The target is a C-type lysozyme inhibitor domain-containing protein from an unclassified Prasinovirus.

Target sequence: MATIVLGLCCVSSMIGGGYLAYNEMKKSQLEEAAIQRQKTFAKTPGLHMFYECDYKEDGVLQVIDESLPKTTEDEATIDMDGGFKSFIITSGYKVDTYDKNGLTGVKMTYSGPQNMQCLSTPIKSLKFYKA

Starting minibinder sequence: MTEEELIKQGYKVEEKSENMVKYSKPEKIDGDNVYIYYIYMVYNSDGSLAIAKQYRKKGRPAPKLKIEYKRRNQ

A model of the two together, with the target as the first chain:
Amino acid sequence: MATIVLGLCCVSSMIGGGYLAYNEMKKSQLEEAAIQRQKTFAKTPGLHMFYECDYKEDGVLQVIDESLPKTTEDEATIDMDGGFKSFIITSGYKVDTYDKNGLTGVKMTYSGPQNMQCLSTPIKSLKFYKA
Amino acid sequence: MTEEELIKQGYKVEEKSENMVKYSKPEKIDGDNVYIYYIYMVYNSDGSLAIAKQYRKKGRPAPKLKIEYKRRNQ
């Protein structure tokens, strides 16, 4: 009786330990993927706004290339109901972000190079400009 | 980039407004994922063009999105 119970406890501990190790490895793989996506997007000058955290490619809006503001007097404004949860902004640009539509609510200003992997409060409107 | 070039690439006009044209490309399947690709051509008052690109995974209604460009000399 005691030997069988101890054996079951040891097997359960080994299973639990293997499960925990698997989960830690999975978390590491997901973080590595987010880092690689950030590095890849950052190669393109401009603004990269993502619908989900971790720079996930299943929803992205970009202001890049010929769409970049050309002078400090040019600006783009973007308004989205669902909001953005991560972003990448490259050197030479700024973004004023708002947590409500219509450029209202809490304003934050970010200067490139900068990225935010997961915002607790989505960005629902923004101004993007050269600085 | 022109409307003719976008149509040759498989885009269709999805929406037009006074200063913006939204183009969409037919759904793409990538493994288990289905995507819709969008290009927004935003025409400034001085006639210059600004382009924003969006793509998203199909599966939920697209959120409302508004993009504007502003130039002080216009």

Nothing here is measured; every structure and every effect on binding is a computed prediction.

The first variant carries p.Glu68Gln and p.Arg71Tyr in binder strand 5. Glu68 pairs with target Thr77 through a backbone hydrogen bond, while Arg71 forms a salt bridge with target Asp74 and lies near target Lys70. Relative to the parent sequence, the mutations are predicted to weaken the association. The variant cannot be placed reliably on the target. Removing the positive charge opposite Asp74 may contribute, and neither mutation is kept.

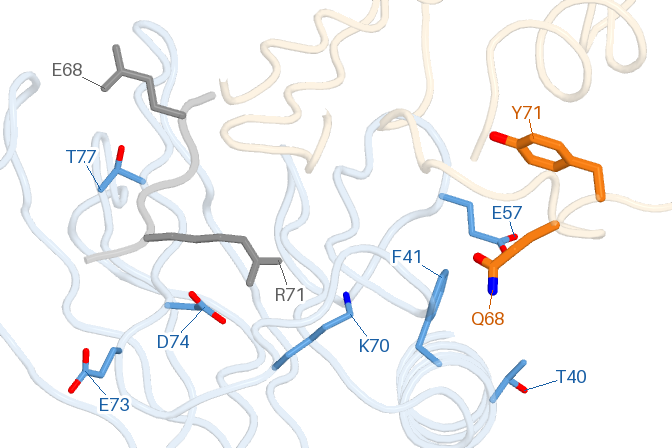
Mutations p.Glu68Gln and p.Arg71Tyr are overlaid on the parent's pose near target Asp74 and Thr77, with old side chains gray, new ones orange and target residues blue. Each close-up shows one of several predicted models, with close polar atoms joined by dashes; the text counts only contacts that most of the models share.

Next come p.Tyr35Ile in strand 3 and p.Ile67Met in strand 5. Binder Tyr35 rests against target Asp58, and Ile67 against target Ile78. In this binder, the pair does not appreciably alter predicted binding. Ile35 has no stable contact, while Met67 reaches target Val63 as well as Ile78. Methionine plausibly preserves the hydrophobic fit. The parent sequence stays.

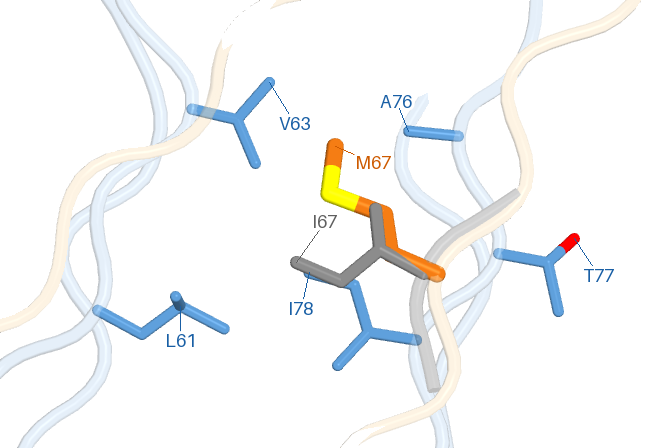
Mutation p.Ile67Met is shown with target Leu61, Val63 and Ile78.

Another variant combines p.Leu49Met in strand 4 with p.Leu65Phe in strand 5. Binder Leu49 grazes target Glu66, and Leu65 lies against target Leu61 and Met80. Predicted affinity, with the parent sequence as reference, increases. Both new residues keep the same partners, so the contacts do not explain the gain or assign it to either mutation. Both are carried forward.

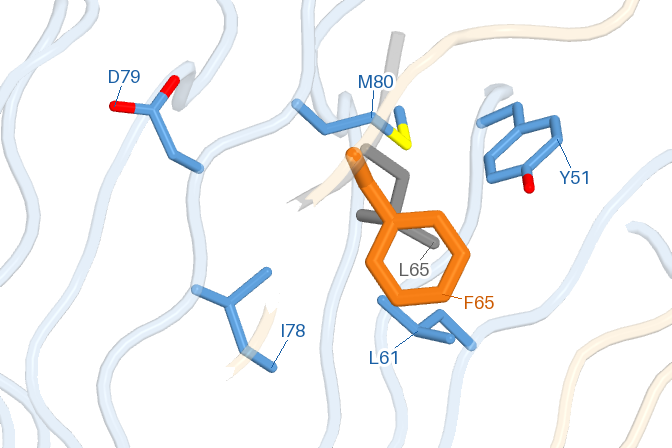
Mutation p.Leu65Phe is shown with target Leu61, Ile78 and Met80.

Mutations p.Ser48Asn and p.Lys53Arg both fall in strand 4. Binder Ser48 has no lasting target contact; Lys53 pairs with the backbone of target Gln62, touches Ile64 and forms a salt bridge with Asp65. Modelled binding after these mutations is much stronger. Asn48 also lacks a partner, and Arg53 keeps the Gln62 and Ile64 contacts but moves its salt bridge to target Glu66. Binder Ile51, Tyr55 and Phe65 gain contacts with target Ser67, Glu57 and Ile78, respectively. The gain may reflect a closer fit across the interface, though neither mutation is isolated. Both enter the parent sequence.

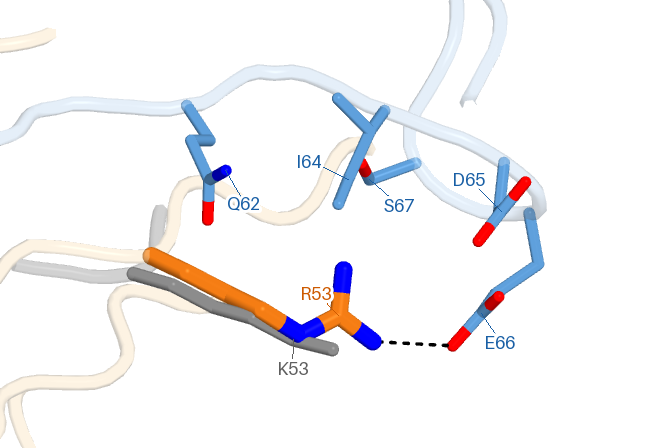
Mutation p.Lys53Arg is shown with target Gln62, Ile64, Asp65 and Glu66.

The next variant pairs p.Ala50Leu in strand 4 with the reversion p.Phe65Leu. Binder Ala50 only brushes target Ser67, while Phe65 contacts target Leu61, Ile78 and Met80. The computed effect on binding is favorable. Leu50 now sits against target Val63 and Ala76, and Leu65 retains Leu61 and Met80 but gives up Ile78. Covering nonpolar surface beyond alanine's reach is a likely reason, although the reversion may contribute. Both mutations are kept.

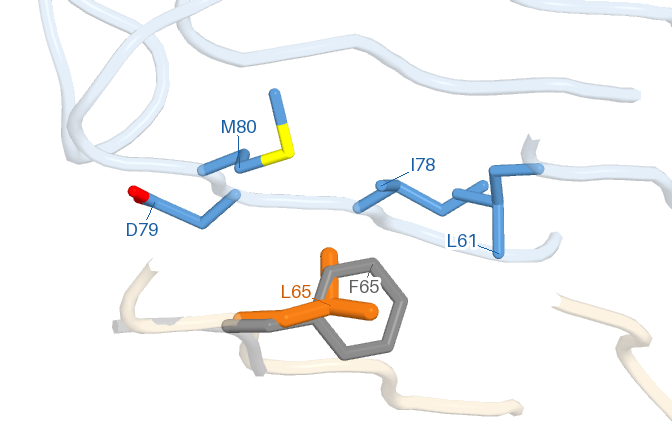
Mutation p.Phe65Leu is shown with target Leu61, Ile78 and Met80.

Strand 4 then receives p.Arg53Gln and p.Tyr55Asn. Binder Arg53 engages target Gln62, Ile64 and Glu66; Tyr55 hydrogen-bonds to target Glu57 and both pairs with and leans on Val60. The change seems to hurt predicted binding. The backbone bonds survive, but the other contacts at both positions disappear, as does the salt bridge from binder Lys57 to target Asp58. The shorter polar side chains probably cover too little of the target strand. The variant is dropped.

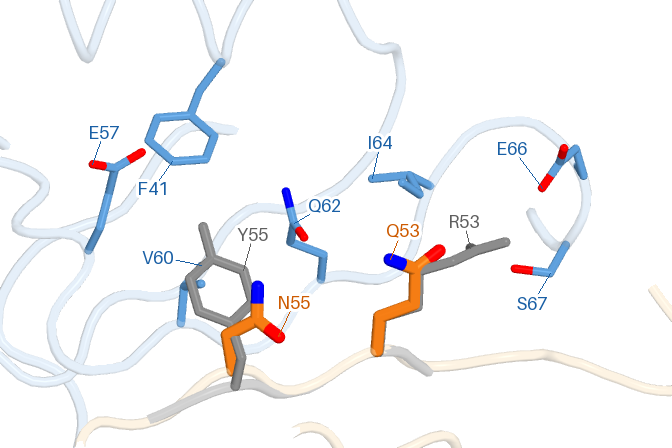
Mutations p.Arg53Gln and p.Tyr55Asn are shown with target Glu57, Val60, Ile64 and Glu66.

In the variant with p.Tyr35Asp and p.Pro63Val, the replaced tyrosine lightly touches target Glu57, and the loop proline nestles against target Tyr51 and Met80. Relative to the parent sequence, the mutations weaken the modelled association. Asp35 finds no steady partner, Val63 keeps only Met80, and binder Arg53 and Lys57 lose their salt bridges. Lost packing on Tyr51, or a new negative charge near target Glu57 and Asp58, could be responsible. Neither mutation is retained.

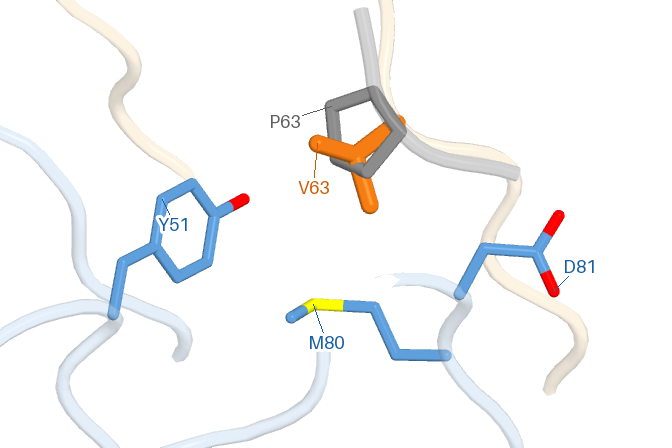
Mutation p.Pro63Val is shown with target Tyr51, Met80 and Asp81.

Mutation p.Tyr35Glu replaces the same peripheral tyrosine, now alongside p.Lys64Val. Binder Lys64, in the loop, lies against target Asp81 and hydrogen-bonds to it through the backbone. In this binder, the pair reduces predicted binding. Glu35 makes no lasting contact, and Val64 trades the Asp81 bonds for contact with target Met80. Binder Tyr55 loses its bond to target Glu57, and binder Lys57 its salt bridge. Repulsion from that acidic loop or a shifted binder loop may explain the result. The parent sequence stands.

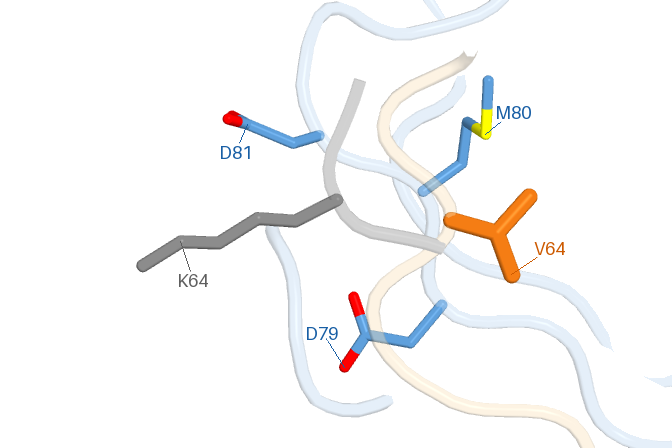
Mutation p.Lys64Val is shown with target Asp79, Met80 and Asp81.

Mutations p.Ile67Arg and p.Glu68His alter neighbors in strand 5. Binder Ile67 meets target Ile78, and Glu68 pairs with the backbone of target Thr77. Computed affinity, with the parent sequence as reference, decreases sharply. No dependable bound arrangement emerges. A charged arginine in a hydrophobic site is a plausible cause, since burying a charge is costly, but the histidine cannot be excluded. Both are discarded.

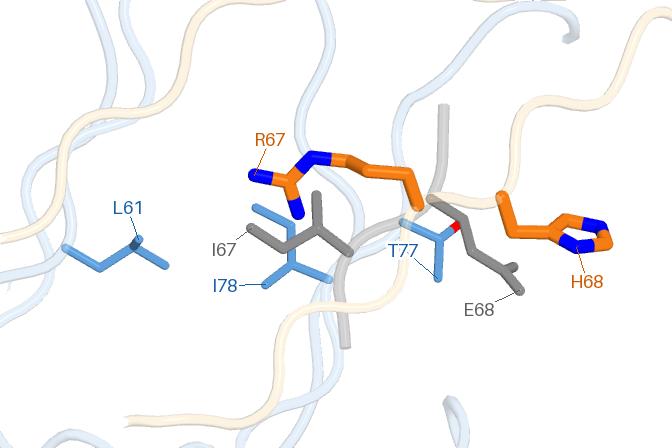
Mutations p.Ile67Arg and p.Glu68His are shown with target Leu61, Thr77 and Ile78.

The following variant has p.Pro63His and p.Lys66Phe. Binder Pro63 contacts target Tyr51 and Met80, and Lys66 in strand 5 pairs with the backbone of target Asp79. Predicted binding afterward is about the same. His63 keeps both partners and adds target Gly82 and a hydrogen bond to Asp81; Phe66 keeps the pairing and rests on Asp79. Lost polar links to target Glu57 and Glu66 may offset these additions. The parent sequence is unchanged.

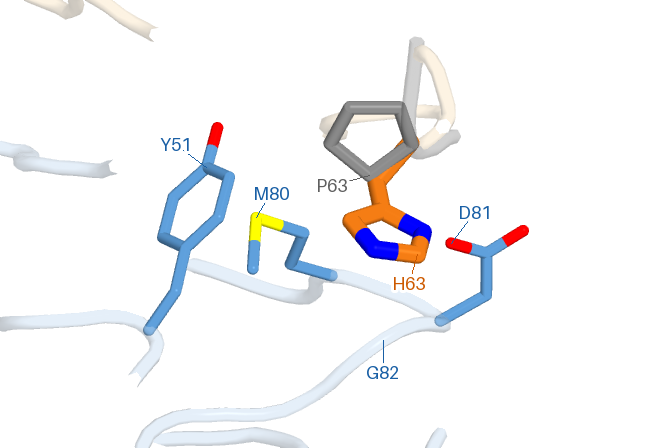
Mutation p.Pro63His is shown with target Tyr51, Met80, Asp81 and Gly82.

Next, p.Arg53Ala accompanies p.Asn73Lys. Binder Arg53 contacts target Gln62, Ile64 and Glu66, whereas Asn73, near the C-terminus, has no regular partner. The predicted effect on binding is unfavorable. Ala53 holds only the backbone bond to Gln62, and Lys73 stays unengaged. Alanine may be too small to cover this stretch of the target, though its effect is not isolated. The variant is set aside.

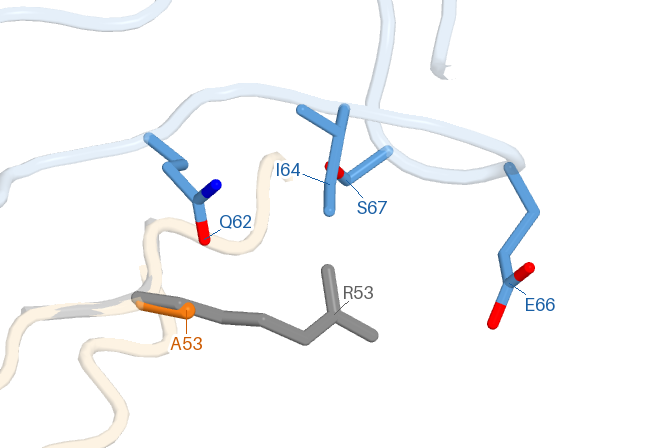
Mutation p.Arg53Ala is shown with target Gln62, Ile64 and Glu66.

Mutations p.Leu50Gln and p.Lys70Tyr span strands 4 and 5. Binder Leu50 covers target Val63 and Ala76, and binder Lys70 pairs with the backbone of target Glu75. The change seems to hurt modelled binding badly. The complex is too uncertain for contacts to be read. A polar amide probably suits the nonpolar patch poorly, although the tyrosine may share the blame. Neither mutation is kept.

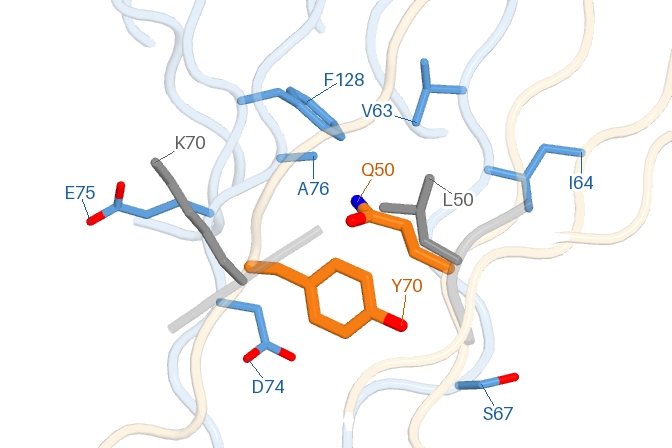
Mutations p.Leu50Gln and p.Lys70Tyr are shown with target Val63, Glu75 and Ala76.

A further variant introduces p.Tyr35Phe and the loop mutation p.Arg60Leu. Binder Tyr35 and Arg60 only skim target Glu57 and Asp58, respectively. Relative to the parent sequence, the mutations leave the predicted association essentially unaltered. Phe35 brushes both acids and Leu60 settles against Asp58, while polar links to target Glu57, Asp58 and Glu66 lapse. Gains and losses may cancel. The parent sequence stays.

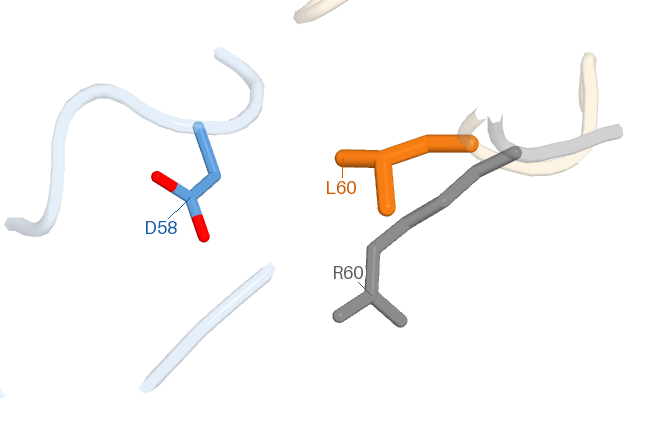
Mutation p.Arg60Leu is shown with target Asp58.

Mutation p.Asn44His in strand 3 comes with p.Lys64Arg. Binder Asn44 scarcely reaches target Asp74, and Lys64 bonds to and rests on target Asp81. In this binder, the pair makes no clear difference to computed binding. His44 hydrogen-bonds to Asp74, but binder Asp46 also ends up near that like charge. Arg64 keeps only the backbone pairing with Asp81, which may be enough here. Neither mutation is adopted.

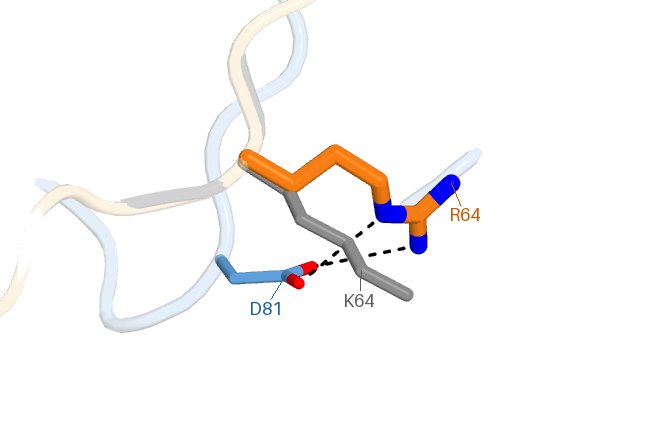
Mutation p.Lys64Arg is shown with target Asp81.

The reversion p.Arg53Lys is combined with p.Pro63Lys. Binder Arg53 touches target Gln62, Ile64 and Glu66, and Pro63 touches target Tyr51 and Met80. Expected affinity, with the parent sequence as reference, is roughly maintained. Lys63 keeps both partners, perhaps through its aliphatic stem. Lys53 retains only the backbone bond, which suggests that the Glu66 salt bridge is dispensable and does not alone explain the earlier large gain. The parent sequence is retained.

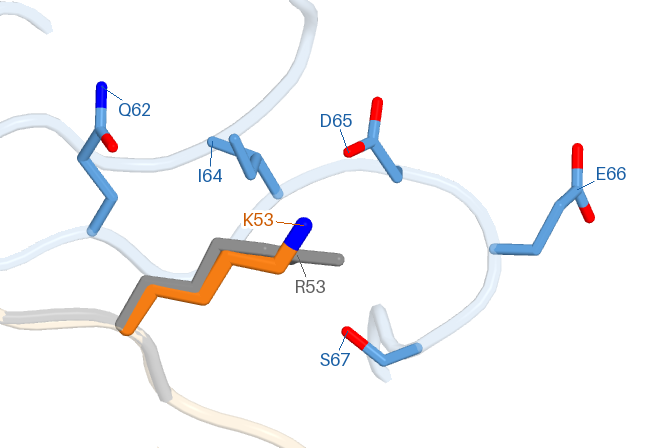
Mutation p.Arg53Lys is shown with target Gln62, Ile64, Asp65 and Glu66.

Then come p.Arg56Ile in strand 4 and p.Glu68Met in strand 5. Binder Arg56 leans on target Tyr51, and Glu68 pairs with target Thr77. Modelled binding after the mutations is about the same. Both contacts persist, probably because neither nonpolar packing nor backbone pairing needs a charge. Binder Arg53 switches its salt bridge to target Asp65, and binder Lys57 loses its own. The variant is not carried forward.

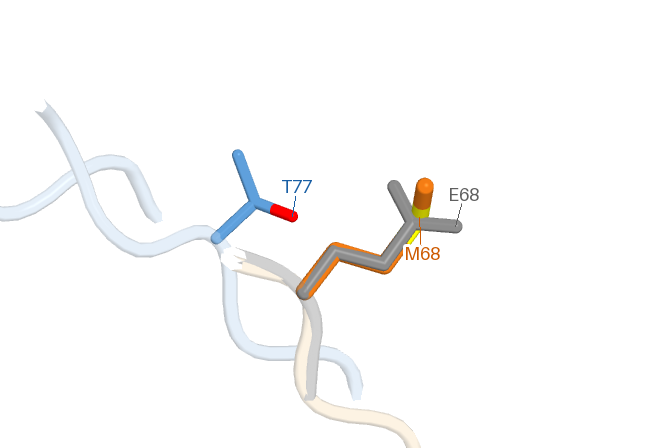
Mutation p.Glu68Met is shown with target Thr77.

Mutations p.Leu50Val and p.Lys70Asn replace the leucine facing target Val63 and Ala76 and the lysine paired with target Glu75. The computed effect on binding is close to null. Val50 contacts target Pro69 instead, binder Tyr69 takes up target Ala76, and Asn70 preserves the backbone bond. A smaller hydrophobic residue appears tolerable, perhaps because the tyrosine compensates. The parent sequence remains.

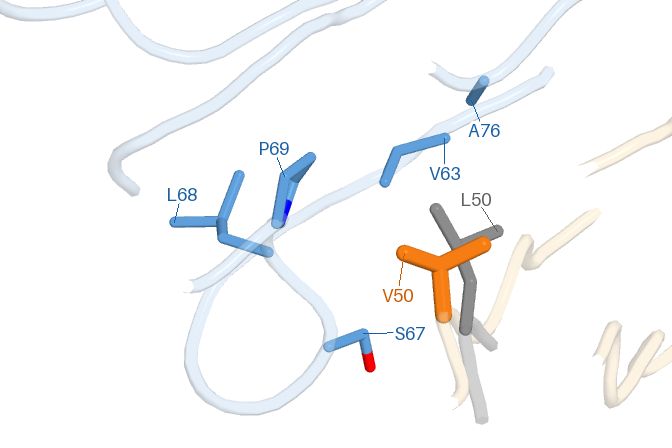
Mutation p.Leu50Val is shown with target Val63, Pro69 and Ala76.

Another variant joins p.Arg53Phe to p.Lys66Arg. Binder Arg53 contacts target Gln62, Ile64 and Glu66, and Lys66 pairs with target Asp79. The change seems to do almost nothing to predicted binding. Phe53 keeps only its backbone bond, while Arg66 keeps its pairing and adds salt bridges to target Asp79 and Asp81. These may balance the contacts lost at position 53. Neither mutation is taken up.

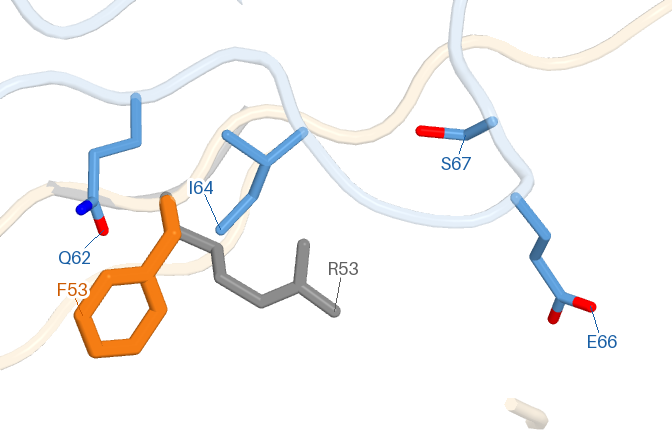
Mutation p.Arg53Phe is shown with target Gln62, Ile64 and Glu66.

The best design overall carries p.Ser48Asn, p.Leu49Met, p.Ala50Leu and p.Lys53Arg. It is predicted to bind far better than the start, and its interface is modelled with confidence.

Final sequence: MTEEELIKQGYKVEEKSENMVKYSKPEKIDGDNVYIYYIYMVYNSDGNMLIARQYRKKGRPAPKLKIEYKRRNQ

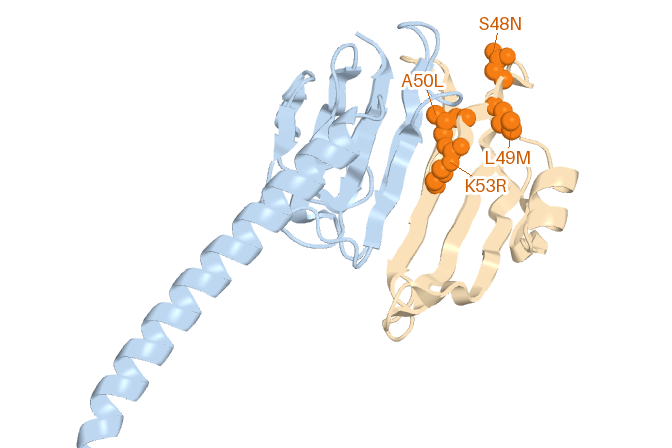
The final complex shows the target in pale blue, the binder in pale orange and the side chains that differ from the start as orange spheres.

The predictions favor a binder that pairs two strands with the target through backbone hydrogen bonds: positions 53, 55 and 57 with target Gln62, Val60 and Asp58, and the alternating positions from 64 to 72 with the target stretch from Asp81 back to Glu73. Hydrophobic side chains are favored at binder positions 50, 65 and 67, facing target Leu61, Val63, Ala76, Ile78 and Met80. Around this core, the models prefer a long or bulky residue at binder position 53, tyrosine at 55, residues at 56 and 63 that reach target Tyr51, lysine or arginine at 64, and arginine at 71 opposite target Asp74. Binder positions 66, 68 and 70 accept some substitutions that preserve backbone pairing.

The predictions argue most strongly against polar or charged residues at binder positions 50 and 67, and also against acids at 35 and shortened side chains at 53 and 55. Because every variant changes two residues, each of these preferences remains an inference.